Interviewer: The target is a gene transfer agent family protein from Xanthobacter: MPANPGEVEVTLDGKAFVLRSTLRAAKEVSASAGGFIGAYQRLAAFDFSTYVAIVAAGLGKRSSDVEDAVYATGIAPLSAPLSRFVQLLANGGKEPEEPKGLDDEEGTSSGEA

The starting antibody Fv, with each chain numbered sequentially, is: VH: EVQLVQSGAEVKKPGASVKVSCKASGYNFTKYWIYWVRQAPGQGLEWIGEIKPSRGKTNFNEKFKSRATLTVDTSTSTAYLELSSLRSEDTAVYYCARIDNEDYWGQGTLVTVSS VL: DIQMTQSPSSLSASVGDRVTITCKASQNIKSYLAWFQQKPGKAPKGLIRSTRILNSGVPSRFSGSGSGTDFTLTISSLQPEDFATYYCQQQDFYPWTFGQGTKVEIK

Predicted starting complex, target first:
Amino acid sequence: MPANPGEVEVTLDGKAFVLRSTLRAAKEVSASAGGFIGAYQRLAAFDFSTYVAIVAAGLGKRSSDVEDAVYATGIAPLSAPLSRFVQLLANGGKEPEEPKGLDDEEGTSSGEA
Amino acid sequence: EVQLVQSGAEVKKPGASVKVSCKASGYNFTKYWIYWVRQAPGQGLEWIGEIKPSRGKTNFNEKFKSRATLTVDTSTSTAYLELSSLRSEDTAVYYCARIDNEDYWGQGTLVTVSS
Amino acid sequence: DIQMTQSPSSLSASVGDRVTITCKASQNIKSYLAWFQQKPGKAPKGLIRSTRILNSGVPSRFSGSGSGTDFTLTISSLQPEDFATYYCQQQDFYPWTFGQGTKVEIK
């Protein structure tokens, strides 16, 4: 189940956390990545520093507080949730309105024990 | 199904050590932190520390750091808490747990410290 | 260490009542608060994580709210199986500290 509106749940190093869309997080991510387009580009490039910065902003923690957990988790499992989180930040914490019938495409995320 | 099964009750004298085991089954043992929590009789819960089995990283409550050792044996999917220099105030039920979006707890191990 | 203070320390209520338990942190813990239920002779059971997210299998009559230092667990319609002691725990700063507990007794 997804978290509340404006939130994205992530697993970092085997612990569940919630990234929260706040004005402060939006400012931090935009500033560190050169805007939200820059954040998407750096996520696509698997830029480790950008992953750390987005997680830190979403958790309300410093990058130094989370970088070990991000490294231990790996970039690949974080790509989708962080992209979704940047999307929320860019829309003021709101889900984009979608055309009817598109909201349940999950892919391969089932099967975690 | 996920299960955490702990070793049985222990009676110890002050100054001794105790080692409590926590055998995990039903999931990938190395992917999740194991927490250790204790509860003295009639009292609330106290967090002791945690260990990540994949790399042995630990975080401790400073209160216990000098006397507590957390280890794992990944070949048997078992976590261990060893508490040394036991005192009467260490009398408690000791729990292991895996806590994330679902939580799983061992049944508890009563450790009684008496002279 | 962050001190977690629960109120009340105990309460009695009837089946069907709305029950509210509060938890106050000695400093801002953002939303890093969990709630646990413990029945006599049993291990604790996690109910809620990150202030309001229900753990799998937890009935929807349980809800959490709050932020910063003030947090609430609500049981919207108390059931006989909800007789238990409830603990909050902050998960922002080590050591992860519990509140002292709130015992809920069914009349």
């Amino acid at each position: 189940m997804p978290a509340n509106p404006g939130e994205v749940e992530v697993t970092l190093d085997g612990k569940a956390f919630v990234l929260r869309s706040t004005l402060r997080a939006a400012k931090e991510v935009s500033a560190s990545a050169g805007g939200f387009i820059g954040a998407y580009q750096r996520l696509a490039a698997f830029d480790f520093s950008t992953y750390v910065a987005i997680v830190a902003a979403g958790l309300g923690k410093r990058s130094s507080d989370v970088e070990d957990a991000v490294y231990a988790t790996g970039i690949a499992p974080l790509s989708a949730p962080l992209s979704r989180f940047v999307q929320l930040l860019a829309n003021g914490g709101k889900e984009p309105e979608e055309p009817k019938g598109l909201d349940d495409e999950e892919g391969t995320s089932s099967g975690e024990a | 199904e996920v299960q955490l099964v702990q070793s049985g009750a222990e009676v110890k004298k002050p100054g001794a050590s105790v080692k409590v085991s926590c055998k995990a089954s039903g999931y990938n043992f190395t992917k999740y932190w194991i927490y250790w929590v204790r509860q003295a009789p009639g009292q609330g819960l106290e967090w002791i520390g945690e260990i990540k089995p994949s790399r042995g990283k630990t975080n401790f409550n400073e209160k216990f750091k000098s006397r507590a050792t957390l280890t794992v044996d990944t070949s048997t999917s078992t976590a261990y808490l060893e508490l040394s220099s036991l005192r009467s105030e260490d009398t408690a039920v000791y729990y292991c747990a895996r806590i994330d979006n679902e939580d799983y707890w061992g049944q508890g191990t009563l450790v009684t410290v008496s002279s | 260490d962050i001190q977690m203070t629960q109120s009340p320390s105990s309460l009695s209520a009837s089946v069907g009542d709305r029950v509210t338990i509060t938890c106050k942190a000695s400093q801002n813990i953002k939303s890093y608060l969990a709630w646990f239920q413990q029945k006599p002779g049993k291990a604790p059971k996690g109910l809620i994580r990150s202030t309001r997210i229900l753990n799998s299998g937890v009935p929807s009559r349980f809800s959490g709210s709050g932020s910063g230092t003030d947090f609430t667990l609500t049981i919207s319609s108390l059931q006989p199986e909800d007789f238990a002691t409830y603990y909050c725990q902050q998960q922002d700063f080590y050591p992860w500290t519990f509140g002292q507990g709130t015992k809920v007794e069914i009349k």

Designer: All structures and binding outcomes here are computational estimates, and none has been measured.

Interviewer: The first round is H:Arg98Lys + L:Ser50Asp, where H: and L: mark the heavy and light chains and target residues go unprefixed. H:Arg98 has no stable target contact, while L:Ser50 rests on Val18 and hydrogen-bonds through its backbone to Arg20. Which way does binding move?

Designer: Predicted binding deteriorates. No reliable pose emerges, so the contacts offer no explanation, and neither substitution can be blamed alone.

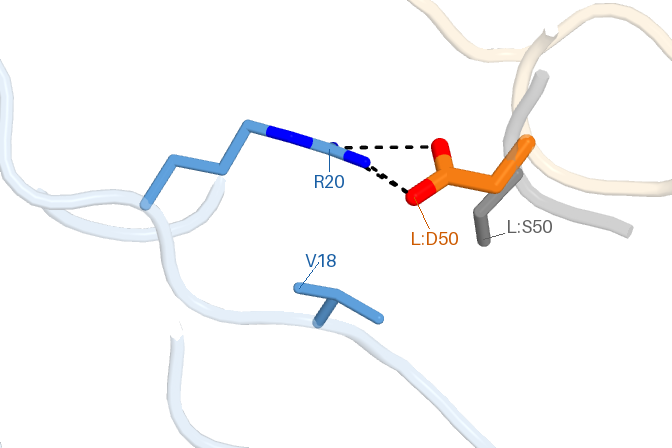
L:Ser50Asp is shown near Val18 and Arg20, with the old side chain gray, the new one orange and target residues blue. These views use one predicted model apiece and draw its polar contacts as dashes; the discussion ignores those that don't recur across predictions.

Interviewer: Next is L:Arg52Asn. The arginine lies against Asn4, close to the similarly charged Arg20. Does the variant bind more tightly or more loosely?

Designer: Neither; it is predicted to bind about as well, so the starting design stays. The asparagine hydrogen-bonds to Asn4 and removes the like-charge pairing, but H:Trp33 loses its packing against Asp13. These effects may cancel.

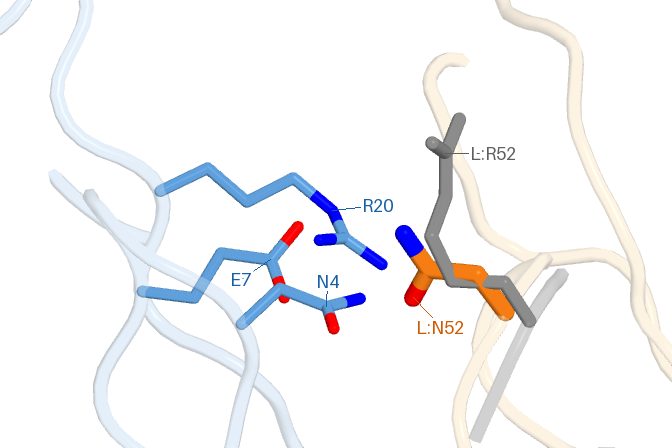
L:Arg52Asn is shown with the target's Asn4, Glu7 and Arg20.

Interviewer: L:Tyr32Glu replaces a CDR-L1 tyrosine that leans on Leu59 and Lys61 and hydrogen-bonds to the Leu59 backbone. What is the consequence?

Designer: A predicted improvement, making this the working design. The glutamate lies against Phe17 and hydrogen-bonds to the Val18 backbone, while L:Lys30 replaces L:Ser31 against Arg20. A flexible hydrogen-bond acceptor may suit this target strand.

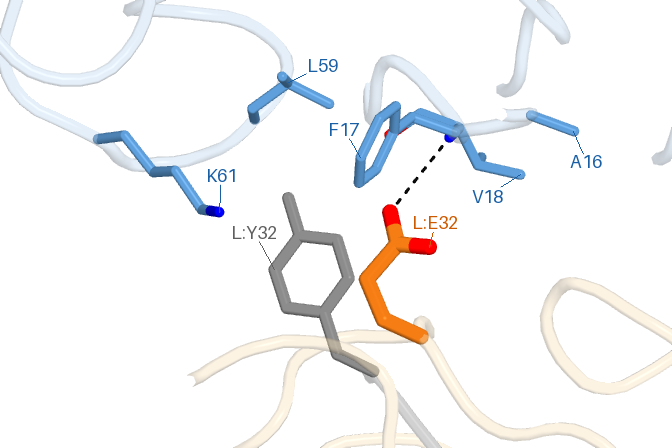
L:Tyr32Glu is shown with the target's Phe17, Val18, Leu59 and Lys61.

Interviewer: H:Lys52Tyr + H:Arg55Lys changes two CDR-H2 residues that each form a salt bridge with Asp13. Does the variant hold on more tightly?

Designer: Seemingly not; its predicted grip loosens greatly, and its pose is uncertain. Removing one positive charge and shortening the other side chain may undermine the pairing with Asp13.

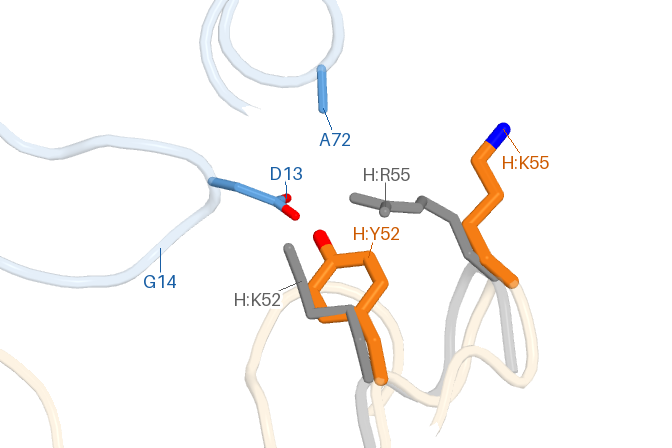
H:Lys52Tyr + H:Arg55Lys is laid onto the earlier design's pose, near the target's Asp13, Gly14 and Ala72.

Interviewer: H:Lys52Ser changes only the lysine that pairs with Asp13. What is the impact on binding strength?

Designer: Computed binding strength decreases sharply, again without a dependable pose. In this working design the salt bridge appears important, and a short, neutral serine cannot supply it.

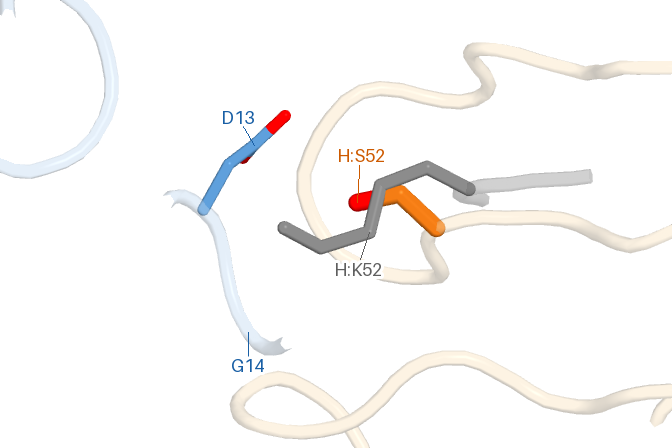
H:Lys52Ser is shown beside the target's Asp13 and Gly14.

Interviewer: Now take L:Glu32Arg + L:Tyr94Ser. The glutamate contacts Phe17 and the Val18 backbone, and the tyrosine hydrogen-bonds to Lys15. Does complementarity improve?

Designer: No, modelled binding worsens greatly, and no trustworthy pose is available. Arginine cannot accept a hydrogen bond as glutamate does, and serine may be too short to reach Lys15. Either could be responsible.

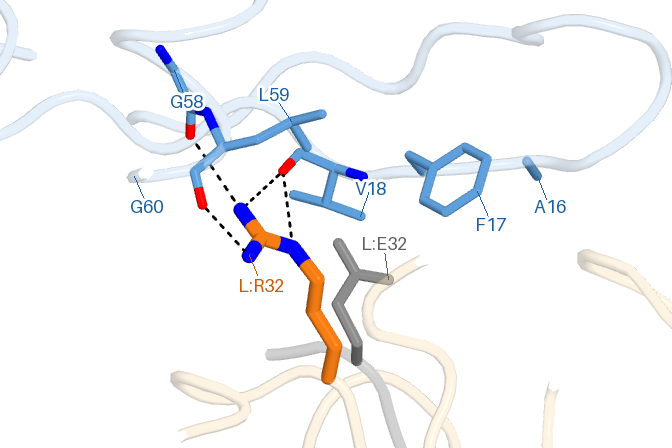
L:Glu32Arg is shown near the target's Phe17, Val18 and Leu59.

Interviewer: In H:Tyr35Gln + H:Asp100Ser, the tyrosine only grazes Lys15, and the CDR-H3 aspartate has no lasting target contact. In which direction does binding change?

Designer: Predicted binding improves, and both substitutions join the working design. H:Gln35 still grazes Lys15, while H:Ser100 hydrogen-bonds to the Gly14 backbone. Elsewhere, H:Tyr32 meets Gly14, L:Ser31 bonds to Arg20 and L:Arg52 pairs with Glu7, although L:Glu32 loses its strand contacts. A closer fit around Gly14 may help, but the credit cannot be divided.

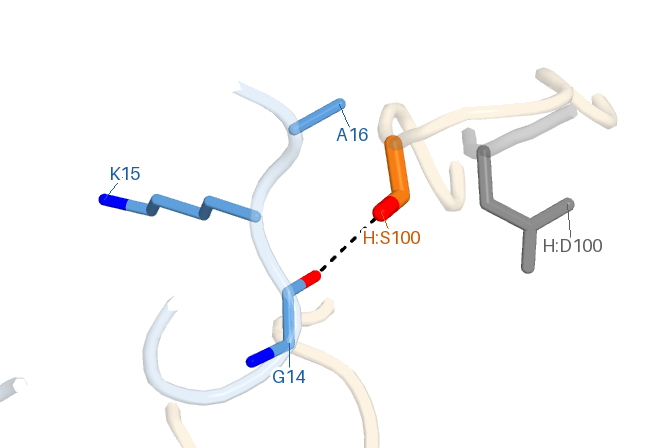
H:Asp100Ser is shown with the target's Gly14, Lys15 and Ala16.

Interviewer: H:Ser100Ile + L:Ser31Glu replaces the serines that hydrogen-bond to the Gly14 backbone and Arg20, respectively. Is binding tighter or looser than in the working design?

Designer: Much looser, by prediction. The isoleucine sits against Thr11 and Gly14, but its side chain cannot hydrogen-bond. The glutamate forms a salt bridge with Arg20 yet approaches the negative Glu7, and CDR-L2 loses packing against Val18 and Asn4. The lost contacts and repulsion plausibly outweigh the gains.

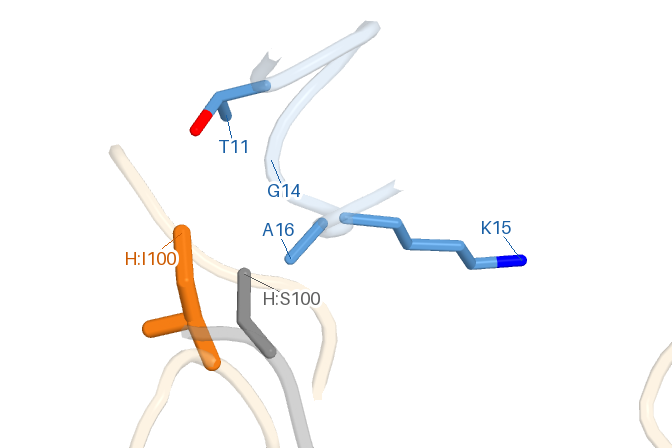
H:Ser100Ile is shown with the target's Thr11, Gly14, Lys15 and Ala16.

Interviewer: L:Arg52Tyr replaces an arginine that now touches and hydrogen-bonds to Asn4 and forms a salt bridge with Glu7. What follows for binding?

Designer: A predicted decline. Tyrosine lies across Ala3, Asn4 and Glu7, hydrogen-bonding to Glu7 and the Asn4 backbone. However, the salt bridge disappears and L:Ile53 leaves Val18, which may cost more than the ring contributes.

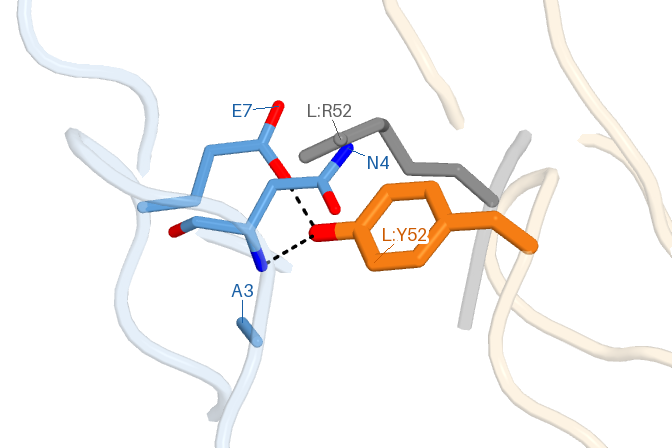
L:Arg52Tyr is shown with the target's Ala3, Asn4 and Glu7.

Interviewer: The next round is H:Lys52Ser + H:Asn101Pro. The lysine pairs with Asp13, and the CDR-H3 asparagine just brushes Ala16. Does this variant hold on more tightly?

Designer: Seemingly yes; its predicted grip is far tighter, and it becomes the working design. H:Ser52 has no consistent contact, and H:Pro101 only skims Gly14 and Ala16. Nearby, H:Trp33 gains packing and a hydrogen bond with Asp13, and H:Ser100 trades its Gly14 bond for packing against Lys15.

Since H:Lys52Ser alone is very unfavorable in the earlier design, proline may compensate by stiffening CDR-H3 in a useful shape. That remains an inference, because H:Gln35 and H:Ser100 also distinguish the two backgrounds.

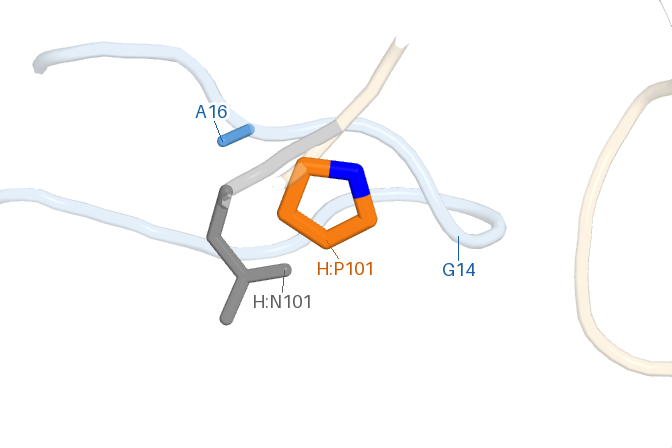
H:Asn101Pro is shown near the target's Gly14 and Ala16.

Interviewer: Consider H:Lys31Tyr + L:Glu32Pro. The lysine hardly reaches Gly14, while the glutamate is back against Phe17 and bonded to the Val18 backbone. What happens to binding strength?

Designer: Computed binding strength decreases. The tyrosine is just as marginal at Gly14. Proline keeps the Phe17 contact without the hydrogen bond, and L:Trp96 comes away from Phe17. A poorer hold on this strand is a plausible cause, though neither substitution is isolated.

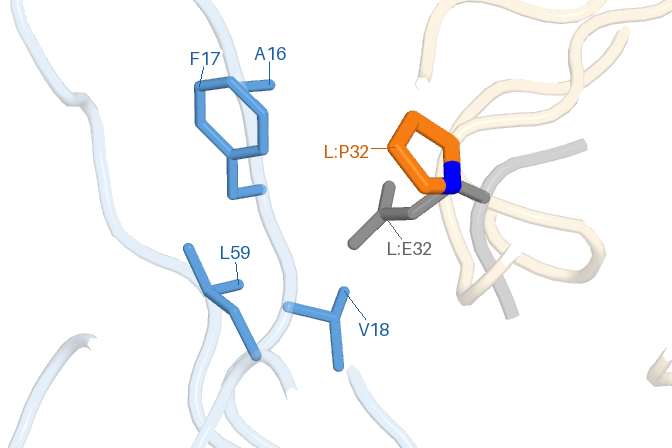
L:Glu32Pro is shown with the target's Ala16, Phe17, Val18 and Leu59.

Interviewer: In H:Tyr32Asp + L:Ser31Thr, the tyrosine covers Gly14, and the serine now hydrogen-bonds to Glu7. Does the interface fit better?

Designer: No, modelled binding worsens. Aspartate scarcely touches Gly14, and threonine rests against Arg20 without the Glu7 bond. L:Glu32 gains a salt bridge with Arg20, but H:Trp33 loses a hydrogen bond to Asp13. Glycine leaves backbone exposed for a ring to cover, so losing the tyrosine may contribute.

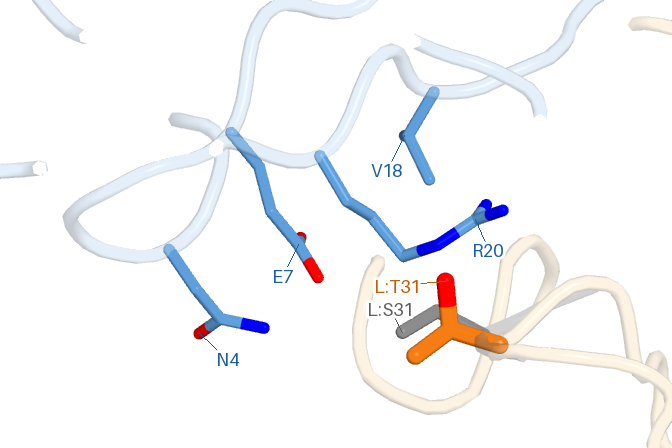
L:Ser31Thr is shown with the target's Asn4, Glu7, Val18 and Arg20.

Interviewer: H:Pro101Ile + L:Trp96Tyr changes the proline skimming Gly14 and Ala16, and a CDR-L3 tryptophan set against Lys15 and Phe17. Which way does binding go?

Designer: Predicted binding deteriorates. Isoleucine makes only glancing contact with Glu9, Thr11 and Ala16. Tyrosine hydrogen-bonds to Lys15 but lacks the tryptophan's packing, and H:Ser100 shifts its bond from the Ala16 backbone to that of Gly14. The smaller ring, a more flexible loop or both may be responsible.

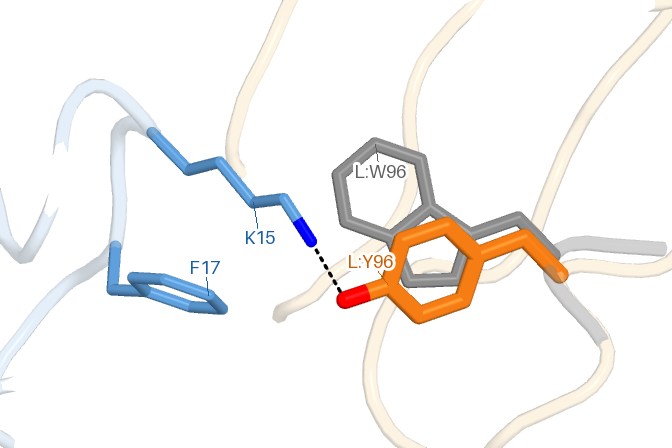
L:Trp96Tyr is shown with the target's Lys15 and Phe17.

Interviewer: Now take H:Ser100Asp + L:Ser31Gly. H:Ser100 touches Lys15 and bonds to the Ala16 backbone, while L:Ser31 bonds to Glu7. Is binding tighter or looser?

Designer: It is expected to be looser. Aspartate keeps the Lys15 and Ala16 contacts, whereas glycine loses the Glu7 bond and merely brushes Arg20. L:Lys30 finds new contacts, but H:Trp33 loses a bond to Asp13 and L:Trp96 leaves Phe17. These scattered losses may explain the decline.

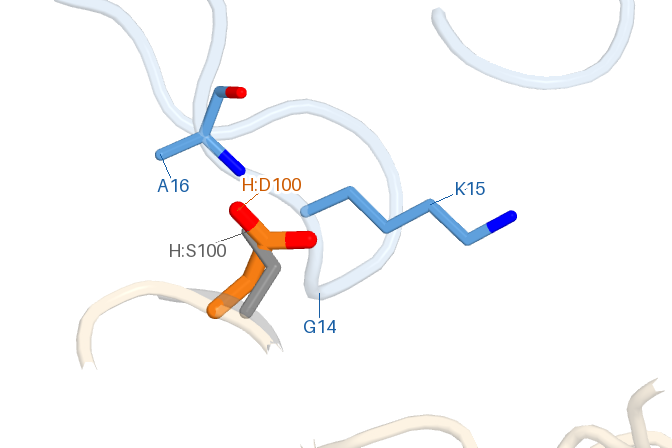
H:Ser100Asp is shown with the target's Gly14, Lys15 and Ala16.

Interviewer: H:Pro101Asn + L:Ser31Asn replaces the proline lightly touching Gly14 and Ala16, and the serine bonded to Glu7. What is the consequence?

Designer: A large predicted decline. H:Asn101 grazes Ala16, and L:Asn31 lies against Arg20. H:Ser100 loses its packing against Lys15, and L:Glu32 its bond to Val18. This fits the idea that proline organizes the loop, although the light-chain substitution may share the blame.

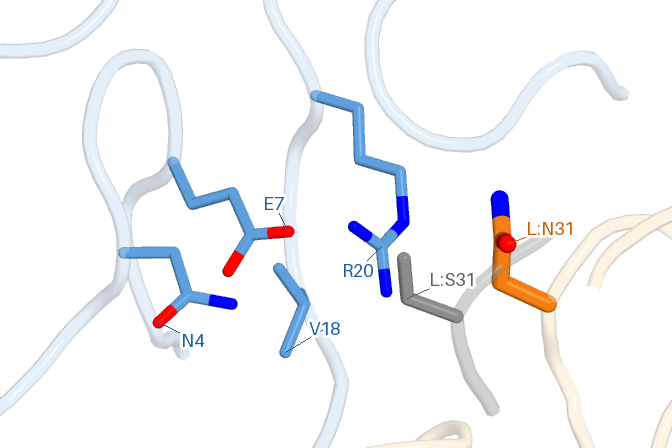
L:Ser31Asn is shown with the target's Asn4, Glu7, Val18 and Arg20.

Interviewer: Which design comes out best overall?

Designer: The one carrying H:Tyr35Gln + H:Lys52Ser + H:Asp100Ser + H:Asn101Pro + L:Tyr32Glu. It is predicted to bind far better than the start, with a confidently modelled interface. Its sequence is: VH: EVQLVQSGAEVKKPGASVKVSCKASGYNFTKYWIQWVRQAPGQGLEWIGEISPSRGKTNFNEKFKSRATLTVDTSTSTAYLELSSLRSEDTAVYYCARISPEDYWGQGTLVTVSS VL: DIQMTQSPSSLSASVGDRVTITCKASQNIKSELAWFQQKPGKAPKGLIRSTRILNSGVPSRFSGSGSGTDFTLTISSLQPEDFATYYCQQQDFYPWTFGQGTKVEIK

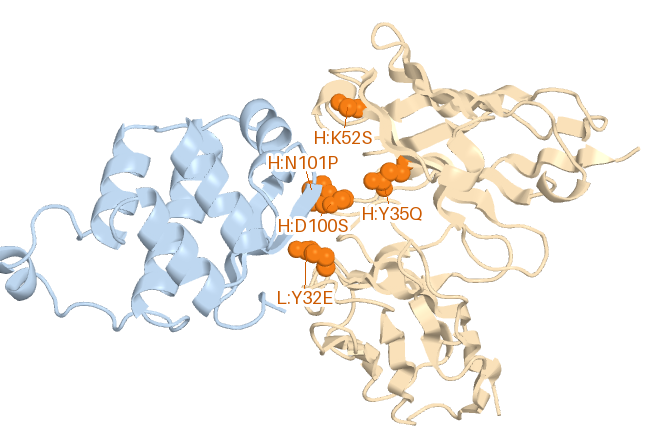
The whole final complex is shown with the target pale blue, the binder pale orange and the side chains that differ from the start as orange spheres.

Interviewer: What does this target want from a binder?

Designer: The predictions favor a close hold on the loop and strand from Asp13 to Arg20. Aromatic rings supply packing: H:Tyr32 on Gly14, H:Trp33 on Asp13 and Lys15, and L:Trp96 on Lys15 and Phe17. Polar side chains engage the backbone, with H:Ser100 at Ala16 and L:Glu32 at Val18. H:Pro101 probably contributes through loop shape.

Complementary charges surround that core in the model: H:Glu50 meets Lys15, H:Arg55 meets Asp13 and Asp68, H:Lys57 meets Asp68, L:Arg49 meets Glu9, and L:Asp92 meets Lys61, though none is tested alone. L:Arg52 lies along the target's N-terminus, and the small hydroxyl side chain of L:Ser31 bonds to Glu7.

The predictions disfavor tyrosine at L:52 and removing H:Lys52 without the accompanying heavy-chain substitutions. Less certainly, because the evidence comes from paired substitutions, they also disfavor shrinking the packing aromatics, replacing L:Ser31 or H:Pro101, and putting arginine or proline at L:32.